Scientist: The target is the bacterial ribosomal silencing factor RsfS: MDYFADQVPNRGIEELEQLAIDVARHLDELKADRIVVLRVREMIHISSFFILASGRSSRQVRMMGDSAERFLKPMHLPRLGFHGRDDARWFCLDHGEIVLHLFEQEAREYYDLENLWARAPRVEIEFRSSTISSEPEDAA

The starting binder is a nanobody, numbered sequentially along its chain: QVQLQESGGGLVQPGGSLRLSCAASGTTFSDPAIGWYRQAPGKERELVASIIVGRILLYAESVEGRFTISRDNVKNTLYLQMNSLKPEDTAMYYCRDIGRNSWGQGTQVTVSS

This is the structural model for those sequences.
Amino acid sequence: MDYFADQVPNRGIEELEQLAIDVARHLDELKADRIVVLRVREMIHISSFFILASGRSSRQVRMMGDSAERFLKPMHLPRLGFHGRDDARWFCLDHGEIVLHLFEQEAREYYDLENLWARAPRVEIEFRSSTISSEPEDAA
Amino acid sequence: QVQLQESGGGLVQPGGSLRLSCAASGTTFSDPAIGWYRQAPGKERELVASIIVGRILLYAESVEGRFTISRDNVKNTLYLQMNSLKPEDTAMYYCRDIGRNSWGQGTQVTVSS
């Protein structure tokens, strides 16, 4: 039961898409590679977007996931669950309507995830010029 | 390394039901995704249903509402309940531990009048 239904903004698919794009841009600022946003709403009905991204190390993958969770929490999209944070070869974060799939680079090629969801439309994203990078901080 | 063994396939008439099981041994299902795939003769393997992060159930459009994926962590077993079966569901069905890219050997489902 969604205890917060009256306090959570109602979101249409377009607002959720923009939020997924914002998360993807946040990951780009953290130097993630091969960022892909998939619109899965029409395929699975229980989530709207998957975000795939790769990190160069397990440490970067963990930092990407922890930072994304912090980014999404104040937007009333808290993390409902996660998997794989300690090993960080495939770190999944379930934020309900948006699910993140964060991979160490070799794991992504090994799993070939785009074939698993190949029929999902990709959201086109134009990334801006690089800004000054910073590492995620404890307590924002 | 995980070893996967499917069971529960067989011959069934249209409208019938089958329940597939996939027993894991060697280690437990413990990665971000597990699921069922199928391959009809002359076709590519396709995702049928999956469990992502232990709670997100993903179904192919062609089976949504008719098939139910579930998991028993105590028995280390993945299930696929298949109801209202159609001839188009005829295929070899495979269990996959997606995070380990490990496949079972498959179990045949044949839906025929």

What does the site look like?

Colleague: The target offers strand residues, including F50, H83, W90, C92 and D94, helical residues Y110, Y111, L113, L116 and W117, and loop residues such as M43, I44, I46 and G96. All structures and binding outcomes here are computed, not measured. Each candidate is compared with the template, the best design so far.

Scientist: Would L to T at position 57, in CDR2, disrupt binding?

Colleague: No, predicted binding improves, making this the template. The starting nanobody has no reliable placement, whereas this one docks with T57 just grazing the target's M43 and I44. Such light contact doesn't explain the gain.

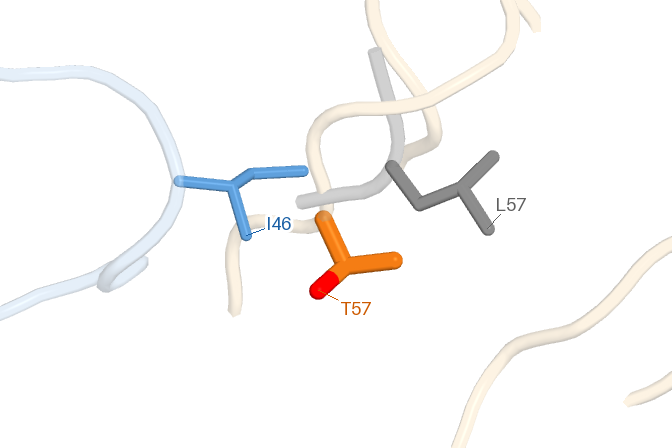
L to T at position 57 near target I46, with the old side chain gray, the new one orange and target residues blue. In every panel, a dashed line is a polar contact in that particular model; the text counts only contacts that most of the models share.

Scientist: Which binds more strongly, the template or a candidate with R to V at 55 and L to F at 58?

Colleague: The template, by a wide predicted margin. Its R55 forms a salt bridge with the target's D94 and hydrogen bonds to the I46 and G96 backbone, while its L58 rests against I44 and L116. The candidate has no dependable pose. Valine cannot supply those polar bonds, but either change could be responsible.

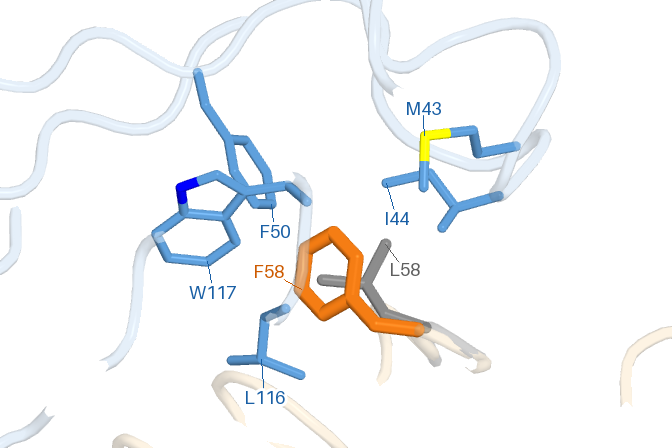
L to F at 58, laid onto the earlier pose, with target M43, I44, F50, L116 and W117.

Scientist: True or false: A to V at 33 with V to P at 53 would favor binding.

Colleague: False; predicted binding falls sharply. The template's A33, in CDR1, touches the target's W90, and its V53 lies against H83, C92 and D94. The candidate finds no convincing placement. Proline may distort CDR2, though neither change appears alone.

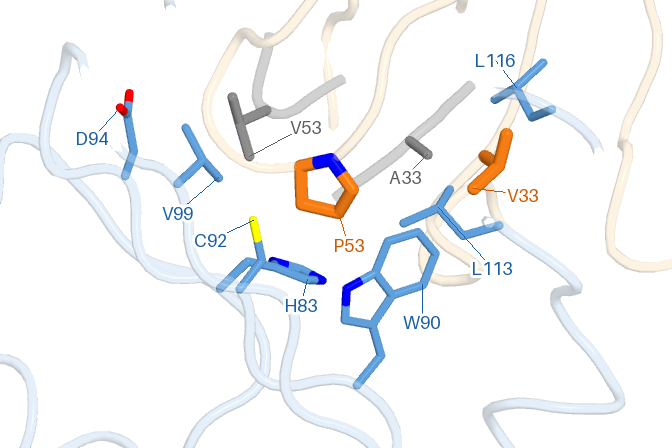
V to P at 53 and A to V at 33, with target H83, W90, C92 and D94.

Scientist: Would you expect P to M at 32 and G to Y at 99 to destabilise the complex?

Colleague: No, the modelled complex is stabilised, and both carry forward. M32 keeps proline's contacts with the target's H83 and W90 and also reaches C92. In CDR3, Y99 settles against the target's W90 and Y111, which glycine only brushed. Together they plausibly cover more hydrophobic surface, outweighing a lost hydrogen bond from binder R96 to Y111's backbone.

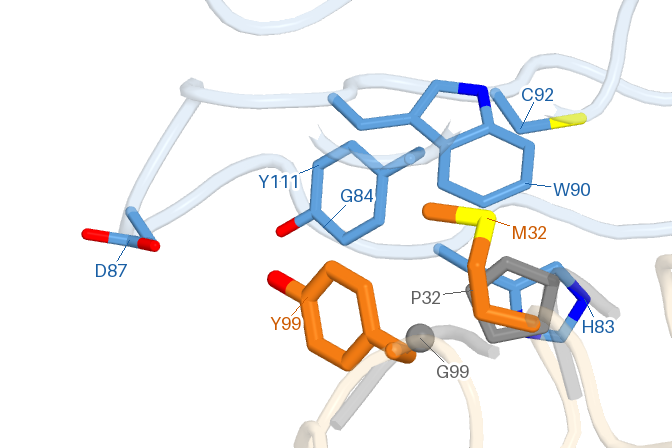
P to M at 32 and G to Y at 99, with target H83, W90, C92 and Y111.

Scientist: Does R to H at 55 with L to R at 58 make a better binder?

Colleague: No, a poorer one is predicted. The pose changes: R58 takes over R55's bonds to the target's D94, I46 and G96, and H55 lands on H83 and W90. That suggests this polar spot attracts arginine, but L58's hydrophobic contacts with I44, L116 and W117 are gone.

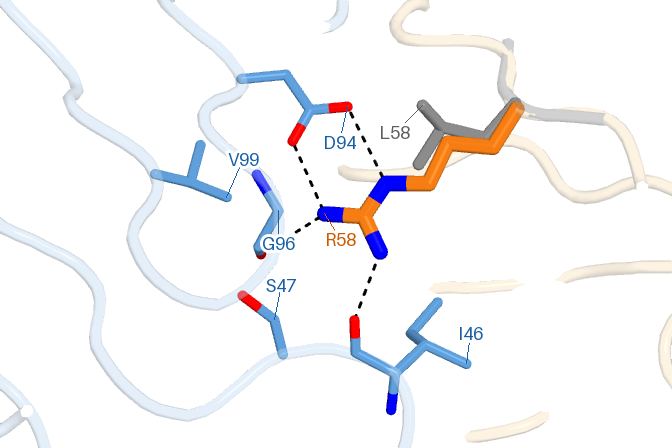
L to R at 58, with the old binder laid onto the new pose, near target I46, D94 and G96.

Scientist: Is binding gained or reduced with A to L at 33 and N to L at 101?

Colleague: Gained, in the prediction, so this becomes the template. L33 meets the target's W90 with a larger nonpolar side chain. L101 gives up asparagine's hydrogen bond to the target's Y110 but lies against both Y110 and Y111. Elsewhere, binder I52 picks up W117, L58 trades W117 for M43, and Y99 stops packing against Y111. Leucine probably suits these aromatic surfaces, though the two changes share the credit.

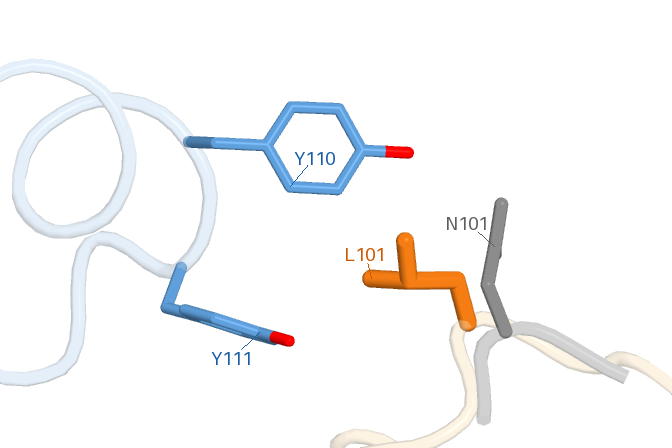
N to L at 101, with target Y110 and Y111.

Scientist: Would L to R at 33 disrupt binding?

Colleague: Yes, severely, according to the prediction. Leucine's contact with the target's W90 gives way to no reliable pose at all. A long, charged side chain probably fits badly where alanine and leucine both sit.

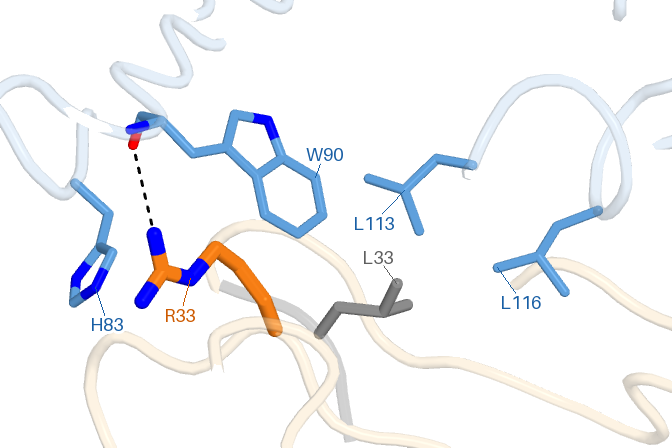
L to R at 33, with target H83, W90, L113 and L116.

Scientist: How does M to P at 32 with Y to G at 99 rank against the template?

Colleague: Far below it in predicted binding. M32 covers the target's H83, W90 and C92, while Y99 contacts W90 and makes a backbone hydrogen bond with Y111. Restoring the original residues leaves no trustworthy pose, which supports the pair without separating their contributions.

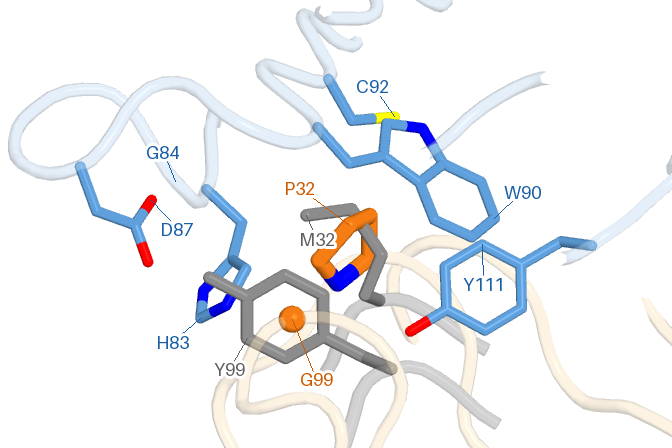
M to P at 32 and Y to G at 99, with target H83, W90, C92 and Y111.

Scientist: True or false: L to T at 101 would favor binding.

Colleague: False; it is predicted to weaken binding. Threonine keeps the target's Y110 but loses Y111, and new contacts from binder L58 to W117 and E61 to R119 don't compensate. Leucine's longer hydrophobic side chain seems better at spanning both rings.

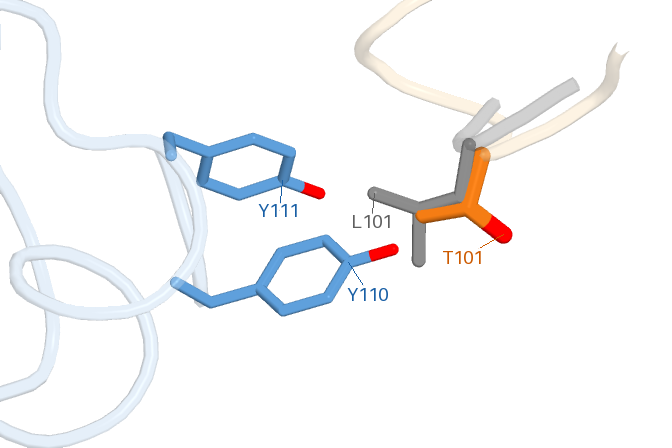
L to T at 101, with target Y110 and Y111.

Scientist: Would I to L at 56 destabilise the complex?

Colleague: No, the computed complex is more stable, and this is the new template. Leucine retains the target's I44, I46 and F50 and adds S47, while binder Y59 gains a backbone hydrogen bond with R119. The two side chains are the same size, so branching farther from the backbone presumably fits better.

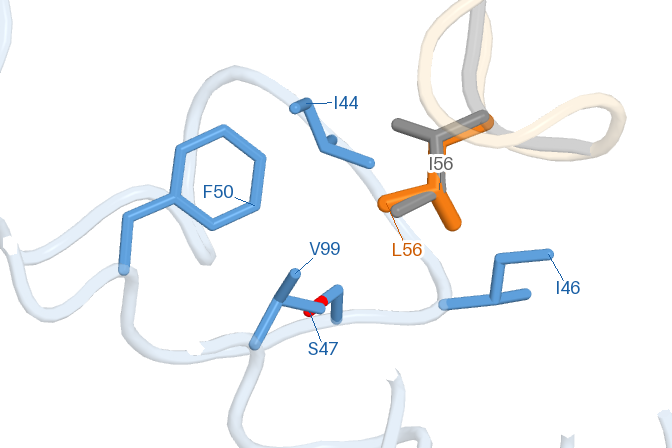
I to L at 56, with target I44, I46, S47 and F50.

Scientist: Is the candidate with I to V at 52 a better binder?

Colleague: No, it is predicted to be much poorer. Isoleucine reaches the target's F50 and W117, valine only F50, and binder L58 also loses M43. One carbon fewer may leave a gap in this aromatic patch.

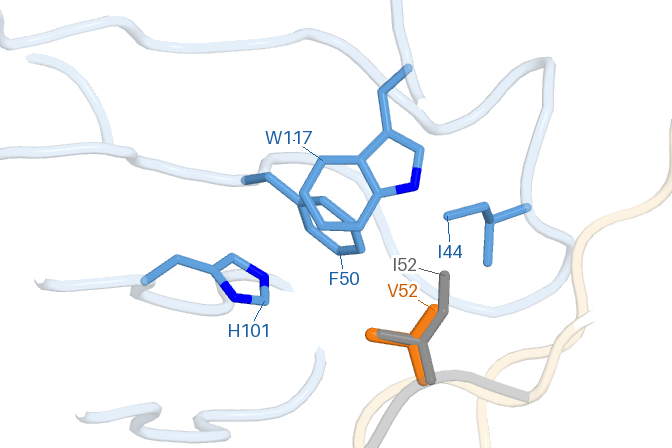
I to V at 52, with target I44, F50, H101 and W117.

Scientist: Do L to F at 33 and R to F at 55 gain or reduce binding?

Colleague: They greatly reduce predicted binding, and the candidate cannot be placed reliably. The template's L33 contacts the target's W90, while its R55 touches L80 and bonds to D94 and the G96 backbone. A ring could crowd position 33 and cannot replace the charge at 55; either might be decisive.

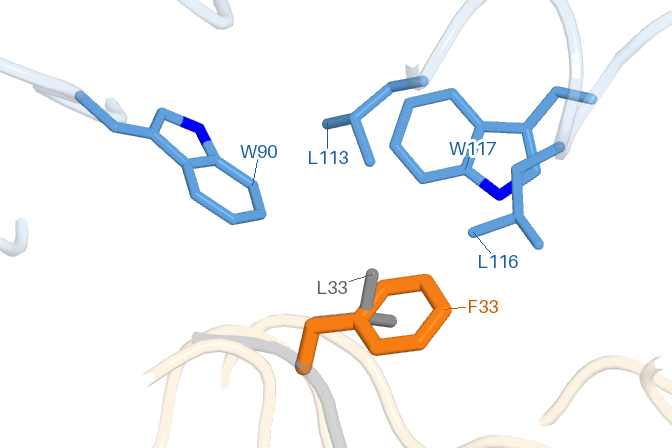
L to F at 33, laid onto the earlier pose, with target W90, L113, L116 and W117.

Scientist: Would I to M at 52 with L to G at 101 disrupt binding?

Colleague: Yes, the predicted loss is large. M52 keeps the target's F50 and W117 and adds H101 and L113, but glycine loses Y111 and scarcely reaches Y110. Binder L56 also loses S47, while L58 gains W117. Removing leucine is a plausible cause, given the threonine result, but methionine's own effect is unknown.

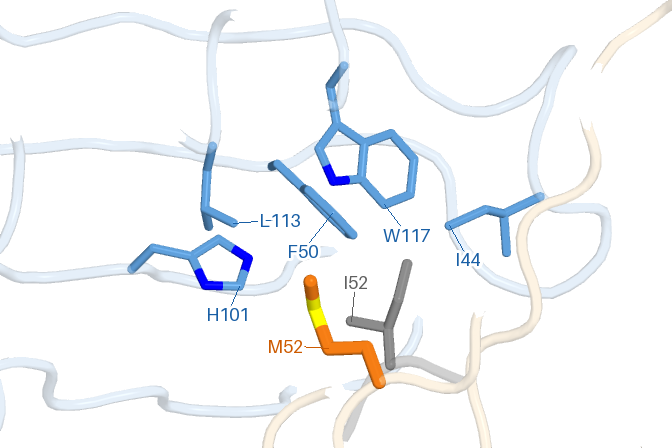
I to M at 52, with target I44, F50, H101, L113 and W117.

Scientist: Which ranks higher, the template or L to V at 56 with I to T at 98?

Colleague: The template is predicted to bind far more strongly. V56 holds the target's I44 and I46 but loses S47 and F50. T98 contacts W90 and Y111, where isoleucine only skimmed Y111 and L116. Binder Y59 loses its bond to R119, and L58 gains W117. Valine may be too short, though threonine could contribute.

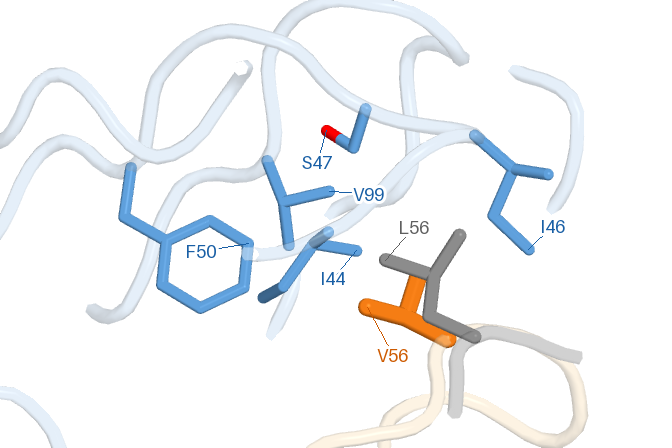
L to V at 56, with target I44, I46, S47 and F50.

Scientist: True or false: L to F at 58 alone would favor binding.

Colleague: False; predicted binding drops steeply. Both side chains touch the target's M43 and I44, but the neighbors rearrange. Binder I52 trades W117 for I44, Y59 loses its bond to R119, and T57 gains a backbone hydrogen bond with the target's H45. The bulkier ring may push CDR2 out of its favored position.

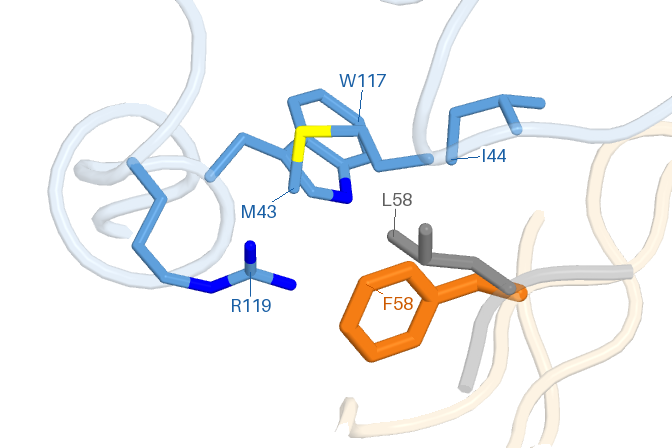
L to F at 58, with target M43, I44, W117 and R119.

Scientist: Which design is best overall?

Colleague: The one carrying M32, L33, L56, T57, Y99 and L101, which has a confidently modelled interface and far better predicted binding than the start: QVQLQESGGGLVQPGGSLRLSCAASGTTFSDMLIGWYRQAPGKERELVASIIVGRLTLYAESVEGRFTISRDNVKNTLYLQMNSLKPEDTAMYYCRDIYRLSWGQGTQVTVSS

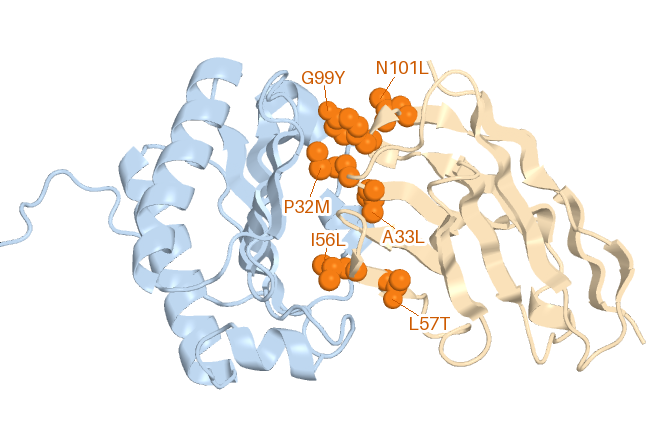
The final complex, with the target pale blue, the binder pale orange and side chains that differ from the start as orange spheres.

Scientist: So what does this target want from a binder?

Colleague: The predictions favor well-fitted hydrophobic side chains around one charged anchor, binder R55 against the target's D94. Binder M32, L33, V53 and Y99 cover the strand surface around H83, W90 and C92, and L101 spans Y110 and Y111. In CDR2, they favor isoleucine at 52 for F50 and W117, leucine at 56 for I44, I46 and F50, and leucine at 58 for M43 and I44, with threonine over leucine at 57.

They disfavor arginine at 33, valine at 52, phenylalanine at 58 and threonine at 101. Replacing R55, putting proline at 53, shortening 56 or using glycine at 99 or 101 also looks risky, though that evidence comes only from paired changes.